Researcher: What is the target, and what does the design look like before anything is changed?

Modeller: The target is a DUF1573 domain-containing protein from Cytophagia; the chain modelled may be only one domain of it.

Target sequence: MKYFVAICFLCLLSCTNKQKEARNSTEESIPMELRPSVEKHPVMKFDQPSVYLGKITEGDSISYTFHFKNEGNLPLKILTVNASCGCTTPKWSKELVQPGKKGFIKVSFDSKGKEGKVQKTVTAYANTMPSDNMVAFKVEIERKK

The binder is an 83-residue minibinder built from four helices.

Starting design: GEEEKKKRALKKLQKYFDKAEENEEEEEISEEEKEILEELLEMIEELSEENKLEMYLMIYFFRERPDLRKEIRRELRKLIKNQ

Computed backbone of the complex, before any changes:
């Protein structure tokens, strides 16, 4: 009877050592409530993920703001935003977007040296699952006489 | 005391990220960079709650997204300077 208690005590000591070794991992240092998972992650839900901006004259610049709502259950952080070309300059919500709150991605397009129908993509990388969130705009560029 | 040790570590990290920006390196996480990220994780516990959350997320994705490391490194540098 008494010897079984001693054996259990030694097993408990072994278990505690495993937790200390695991602390060296970066993933274990990050609070679980901040890590995206299948059950808990932000959701970047755009009102209009694809838009047609109409016709403009070559040389014009045009801006558009994509609005989104965080429909998830964690705070949303936009890490960075990449545009498909240097002719498109993005700006975005820099602060955390709390669950149920709205954020934005604003794009500015420079049509200099372009003509015809163009479509450009902008990808926001965030702590969503998946982390890439794409929007697009189309514009028709008329030649200047 | 301990506050001065924190200030010296933050200055060291800021200096590191400023140097990395000048080199414009795009690639793998170096062993030096791994050590600096671990020191940053240890220091995050003493930051404000809002700064902790943003820093944890940026560090998590810095390691998980090699294709974004150059841009995330720049955002990390901004966050550290605002401390």

Researcher: How does it sit on the target?

Modeller: The prediction gives no placement worth trusting, so no residue of the starting binder can be assigned a partner on the target. Everything here is computed: the structures are models, and each effect on binding comes from a calculated interface score, not from an experiment. The starting design is the first "best design so far", and a substitution is kept only if it is predicted to improve on that.

Researcher: Trial 1 makes four substitutions together: E38W on the second helix, R63K and E64Q on the third, and L68G on the fourth. What did the old residues touch?

Modeller: Nothing that can be read reliably. By character, Glu38 and Glu64 are acidic, Arg63 is basic and Leu68 is greasy. The group is predicted to bind worse, so the best design so far stands. The new model is no more certain of its placement, so the loss can't be pinned on any one change. Glycine may contribute, since it removes a side chain and tends to loosen a helix.

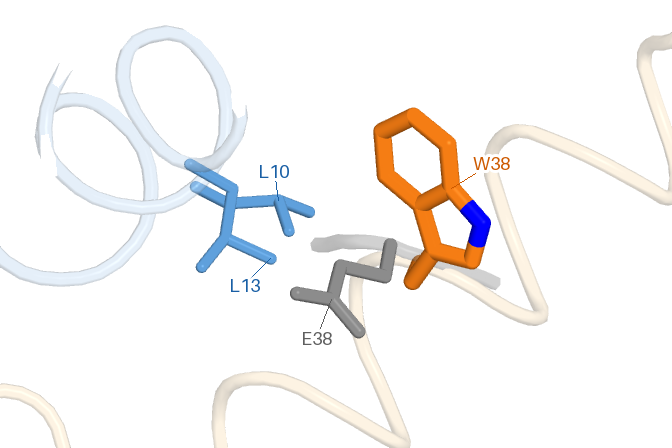
Close-up of E38W, with the old side chain gray, the new one orange and target residues Leu10 and Leu13 blue; the old binder is laid onto the new pose. In every panel, a dashed line is a polar contact in that particular model; the discussion ignores those that don't recur across predictions.

Researcher: Trial 2 is a single substitution, M58K on the third helix. It swaps a long greasy side chain for a long charged one.

Modeller: Met58 has no dependable contact to lose, because the placement is unsettled. Even so, predicted binding is weaker with lysine, and Met58 stays. No trustworthy new contact appears. A likely reason is that this position prefers not to carry a positive charge.

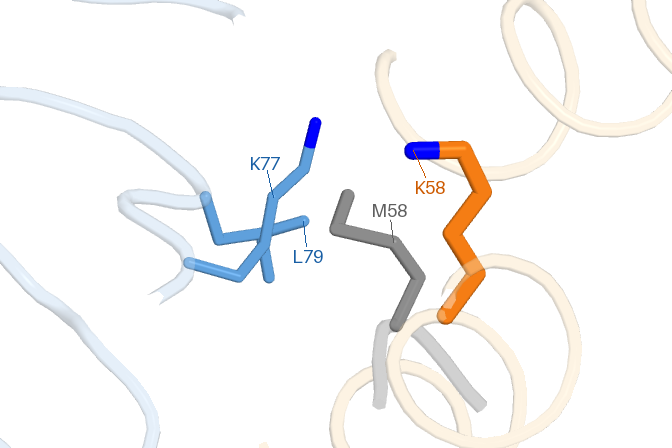
Close-up of M58K, with target residues Lys77 and Leu79.

Researcher: Trial 3 combines L41F on the second helix with L53S, Y60W and E64L on the third. What were those four doing?

Modeller: Their partners are unknown, as the pose they sit in is not reliable. Together the substitutions bring a predicted loss, and none is carried forward. The new pose is equally doubtful. L53S swaps a greasy side chain for a small polar one, which could hurt, but the trial doesn't separate it from the other three.

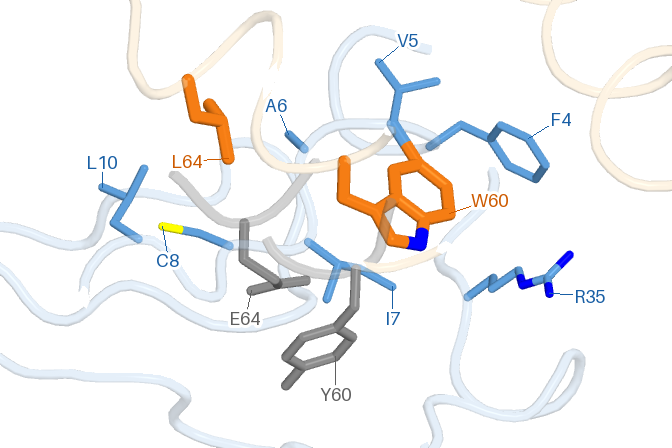
Close-up of Y60W and E64L, with target residues Phe4, Val5, Ala6, Ile7, Cys8, Leu10 and Arg35; the old binder is laid onto the new pose.

Researcher: Trial 4 returns to position 38 with E38A alone, trimming the acid to a methyl group.

Modeller: Glu38 has no contact that can be named. Predicted binding is about the same, so the best design so far keeps its glutamate. Alanine shows no clear contact either. The simplest inference is that the acid at 38 does little for binding.

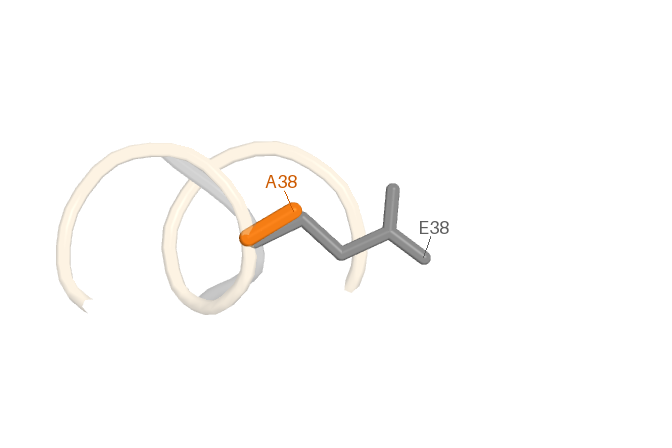
Close-up of E38A, with no target residue near enough to be drawn; the old binder is laid onto the new pose.

Researcher: Trial 5 is R63E, a full reversal of charge on the third helix.

Modeller: What Arg63 touches can't be said with confidence. With glutamate there, the design is predicted to bind worse, and the arginine remains. No partner for Glu63 can be trusted, but the result suggests that a negative charge is unwelcome at this position.

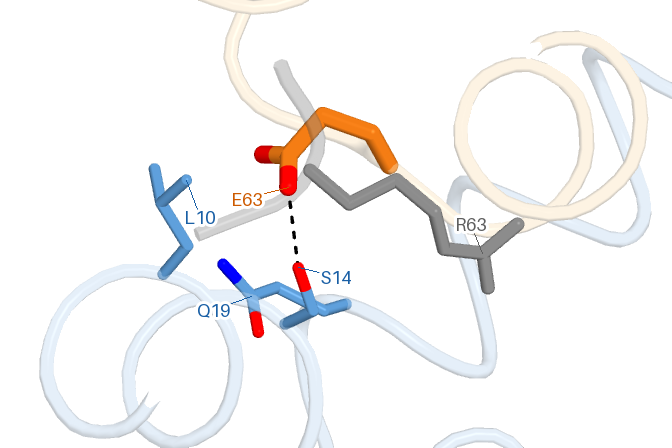
Close-up of R63E, with target residues Leu10, Ser14 and Gln19; the old binder is laid onto the new pose.

Researcher: Trial 6 takes four at once: E54M and R63Q on the third helix, L68H and E71K on the fourth.

Modeller: None of the four has a partner that can be named. The outcome is a predicted loss, and all four are dropped. The contacts don't explain it, since the new placement is uncertain too. The set does change the charge at three positions, 54, 63 and 71, and any of those could matter.

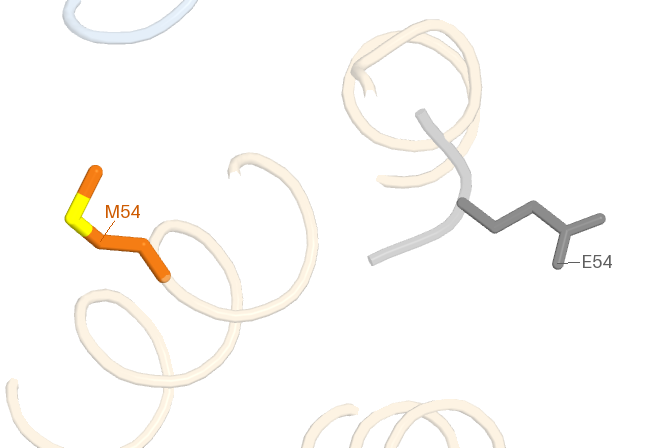
Close-up of E54M, with no target residue near enough to be drawn; the old binder is laid onto the new pose.

Researcher: Trial 7 is Y60L, which gives up an aromatic ring and its hydroxyl for a smaller greasy side chain.

Modeller: Tyr60 has no established contact. The substitution leaves predicted binding essentially unchanged, so tyrosine is retained. Leu60 has no clear partner either, and it seems that binding doesn't depend on the ring here.

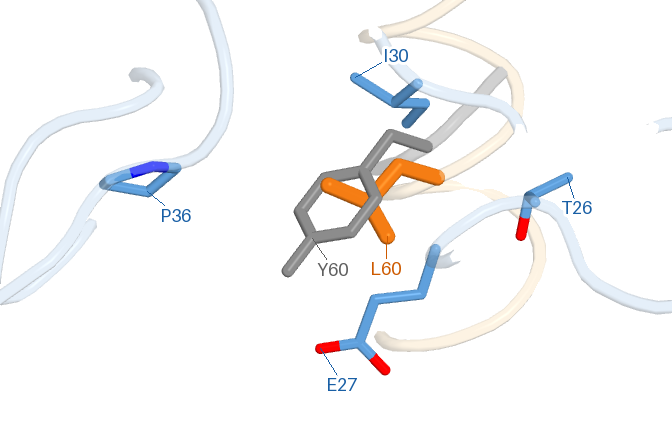
Close-up of Y60L, with target residues Thr26, Glu27, Ile30 and Pro36.

Researcher: Trial 8 puts an aromatic at position 54: E54Y, by itself.

Modeller: Glu54 is an acid whose partner, if it has one, isn't visible yet. Tyrosine in its place is predicted to bind worse, and Glu54 stays. The new side chain has no reliable contact. Losing the negative charge is a plausible cause.

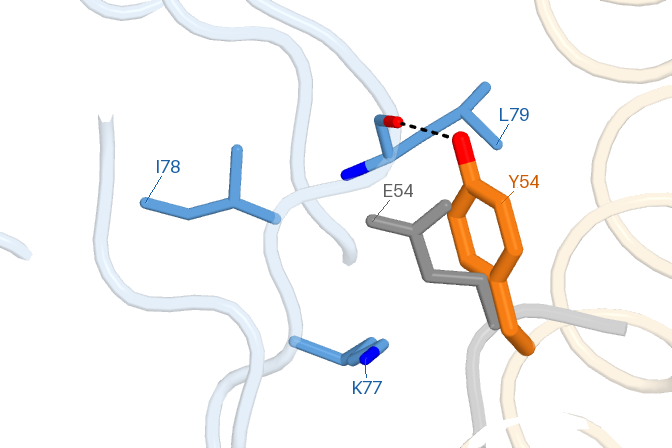
Close-up of E54Y, with target residues Lys77, Ile78 and Leu79; the old binder is laid onto the new pose.

Researcher: Trial 9 mixes L41V on the second helix, L57F and M58G on the third, and E75M on the fourth.

Modeller: The old contacts are again unreadable. Taken together, the four make no real difference to predicted binding, and the best design so far is unchanged. The new contacts are no clearer. A flat result from a group may hide gains and losses that cancel, so it clears none of the four individually.

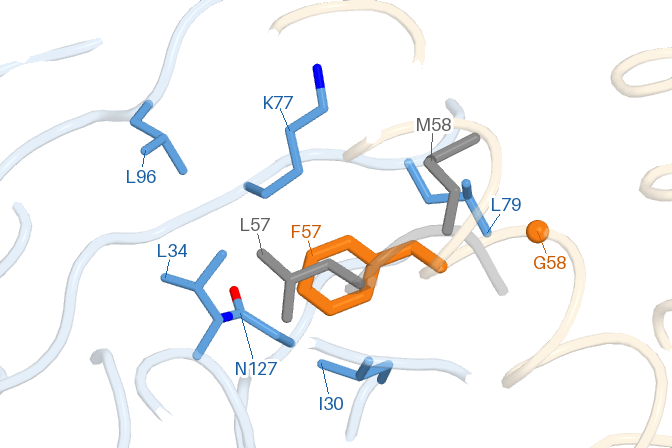
Close-up of L57F and M58G, with target residues Ile30, Leu34, Lys77, Leu79, Leu96 and Asn127.

Researcher: Trial 10 is M58V, a shorter side chain that is still greasy.

Modeller: Met58 still has no contact that can be trusted. Valine comes out level with methionine in predicted binding, so methionine is kept. No firm new contact shows. Next to the loss with lysine, this suggests that an uncharged side chain at 58 matters more than its exact length.

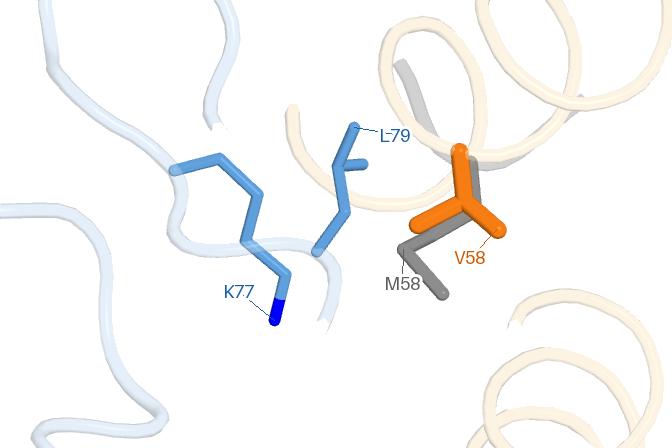
Close-up of M58V, with target residues Lys77 and Leu79.

Researcher: Trial 11 is another set of four: L41M on the second helix, F61Y and E64L on the third, and E75L on the fourth.

Modeller: No old contact can be listed for any of them. Predicted binding is weaker, and the set is discarded. The contacts offer no explanation. Two acids are replaced by leucine, which might count against the set, but nothing here isolates them.

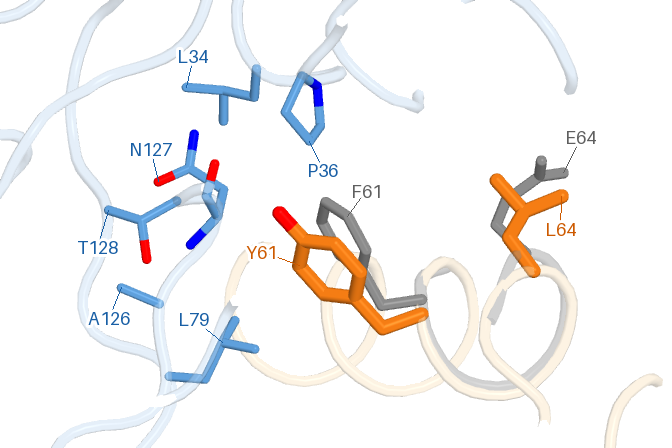
Close-up of F61Y and E64L, with target residues Leu34, Pro36, Leu79, Ala126, Asn127 and Thr128; the old binder is laid onto the new pose.

Researcher: Trial 12 changes L13M on the first helix, with Y56R, L57Y and F61M on the third.

Modeller: All four old side chains are greasy or aromatic, with partners unknown. The combination is predicted to bind worse, so it goes no further. Its new placement is also unreliable. Y56R is the sharpest change, an aromatic ring traded for a positive charge, and may be part of the problem.

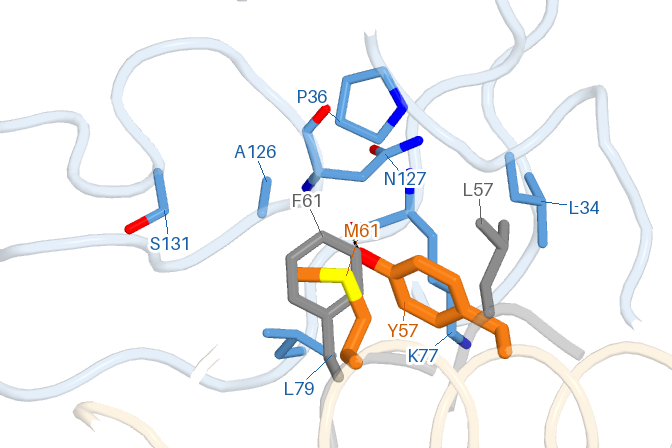
Close-up of L57Y and F61M, with target residues Leu34, Pro36, Lys77, Leu79, Ala126, Asn127 and Ser131.

Researcher: Trial 13 is E75D on the fourth helix. The charge is the same and the side chain is one carbon shorter.

Modeller: Glu75 has no visible partner as yet. Small as the change is, it brings a predicted loss, and glutamate stays. Asp75 shows no dependable contact. Since the charge is preserved, the shorter reach is the likelier cause.

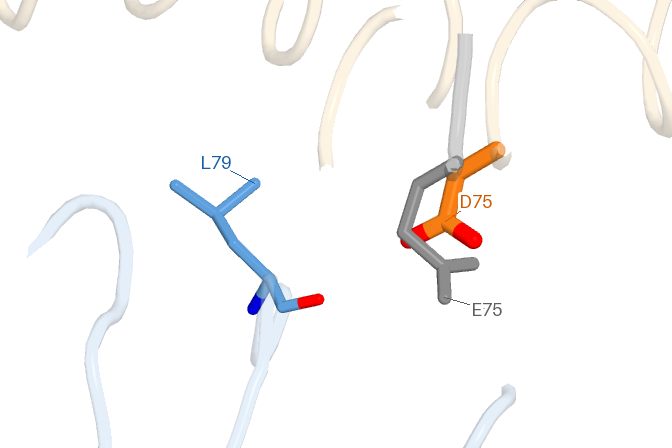
Close-up of E75D, with target residue Leu79.

Researcher: Trial 14 is Y56I, replacing the aromatic ring on the third helix with a branched greasy side chain.

Modeller: The contacts of Tyr56 are undetermined. With isoleucine, predicted binding is weaker, and the tyrosine is kept. No new contact can be relied on. Isoleucine is greasy too, so the ring itself may be what is missed.

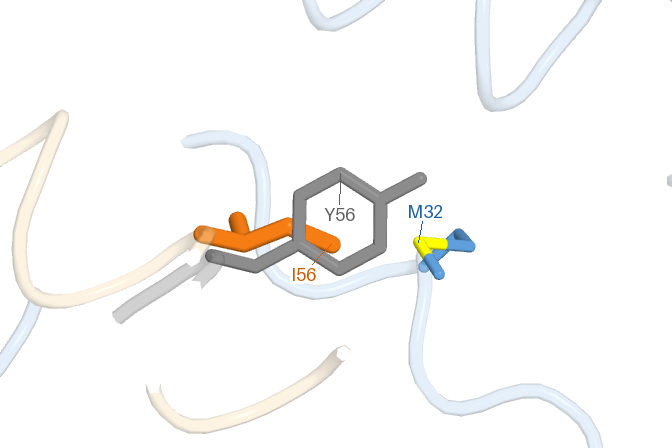
Close-up of Y56I, with target residue Met32; the old binder is laid onto the new pose.

Researcher: Trial 15 is M58R, a larger positively charged group at position 58.

Modeller: Met58 remains without a settled partner. Arginine is predicted to bind worse, and methionine stays. Arg58 gains no trustworthy contact. This matches the lysine result and again points to positive charge as the difficulty.

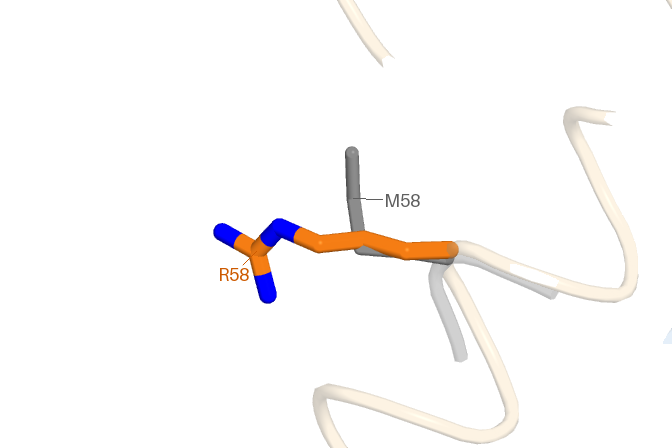
Close-up of M58R, with no target residue near enough to be drawn; the old binder is laid onto the new pose.

Researcher: Trial 16 is L53I on the third helix. The two side chains have the same atoms, branched differently.

Modeller: Leu53 has no contact that can be named. The substitution brings a large predicted gain, so L53I is carried forward into a new best design so far. The placement is now clear enough to read, and Ile53 rests against the target's Leu34 and Leu96. Greasy meeting greasy makes sense, though why isoleucine should do so much better than leucine isn't explained by the contacts.

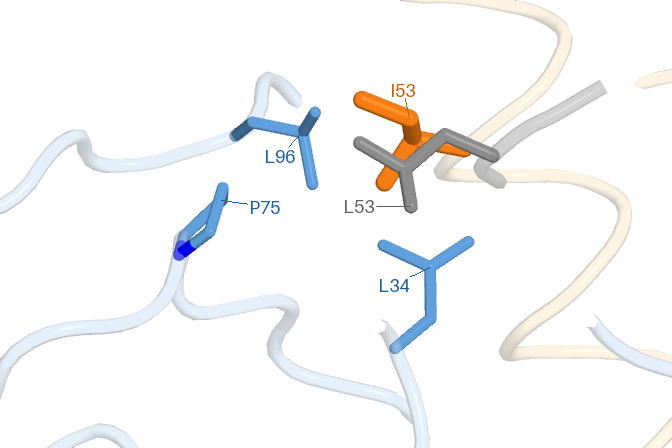
Close-up of L53I, with target residues Leu34, Pro75 and Leu96.

Researcher: Trial 17 builds on that with I29M in a loop, F61L and E64Q on the third helix, and E71Q on the fourth. Now the old contacts can be named.

Modeller: Phe61 lies against the target's Pro36, Leu79 and Asn127, and Glu71 against its Thr80. Ile29 and Glu64 have no steady contact. The four together are predicted to bind far better, and all are kept. Gln71 now hydrogen-bonds to Thr80 and also reaches Asn82. Met29, Leu61 and Gln64 make only light contacts. The binder also shifts: its Glu50 moves from an uneasy closeness to the target's Glu95 into a salt bridge with Lys77. That relief of like charges may help, but the gain belongs to the group.

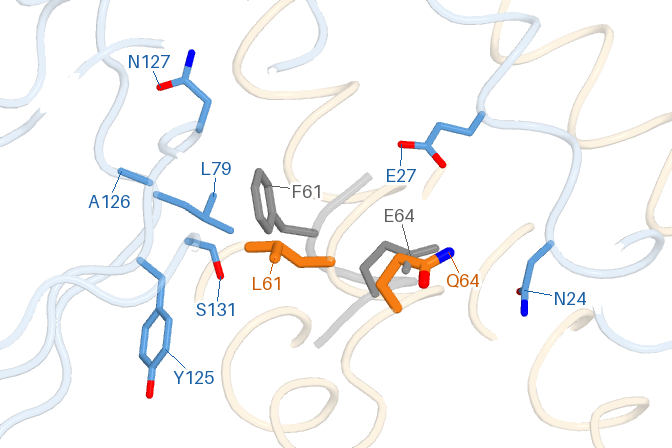
Close-up of F61L and E64Q, with target residues Asn24, Glu27, Leu79, Tyr125, Ala126, Asn127 and Ser131.

Researcher: Which design is the best overall?

Modeller: The one from trial 17, which ends the series. It carries I29M, L53I, F61L, E64Q and E71Q, and is predicted to bind far better than the start, with a confidently modelled interface.

Final design: GEEEKKKRALKKLQKYFDKAEENEEEEEMSEEEKEILEELLEMIEELSEENKIEMYLMIYLFRQRPDLRKQIRRELRKLIKNQ

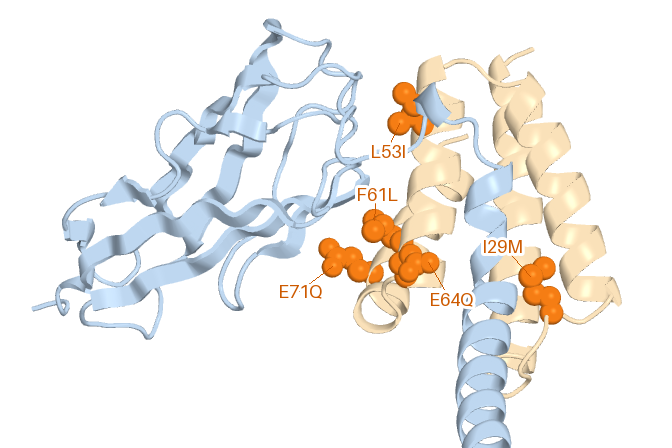
The whole final complex, with the target pale blue, the binder pale orange and the side chains that differ from the start shown as orange spheres.

Researcher: So what does this target want from a binder?

Modeller: The predictions favor a third helix with a greasy stripe edged by acids. Ile53 covers the target's Leu96 and the greasy part of Lys77, while Leu57 and Met58 meet Leu79. Tyr56 lies against Ile30, Pro31 and Leu34, and isoleucine there is predicted to be worse. Position 58 tolerates valine but not lysine or arginine.

Researcher: And the charged and polar positions?

Modeller: Glu50 and Glu54 both pair with the target's Lys77, which fits the loss when tyrosine replaces Glu54. Glu33 pairs with the target's Arg23, and the binder's Arg65 with Asp132. Arg63 lies against Thr26 and is best left alone: glutamate is predicted to be worse, and lysine and glutamine appear only in groups that lose. On the fourth helix, Gln71 and Glu75 both hydrogen-bond to Thr80, so side chains that are polar and long enough look right. Aspartate at 75 is predicted to be worse, though a group containing methionine there shows no change.

Researcher: What should be avoided?

Modeller: Positive charge at 58, loss of the acid at 54, and loss of the ring at 56. The separate shares of I29M, F61L, E64Q and E71Q remain open, since E64Q also sits in a losing group. Whether any of these designs really binds is unknown.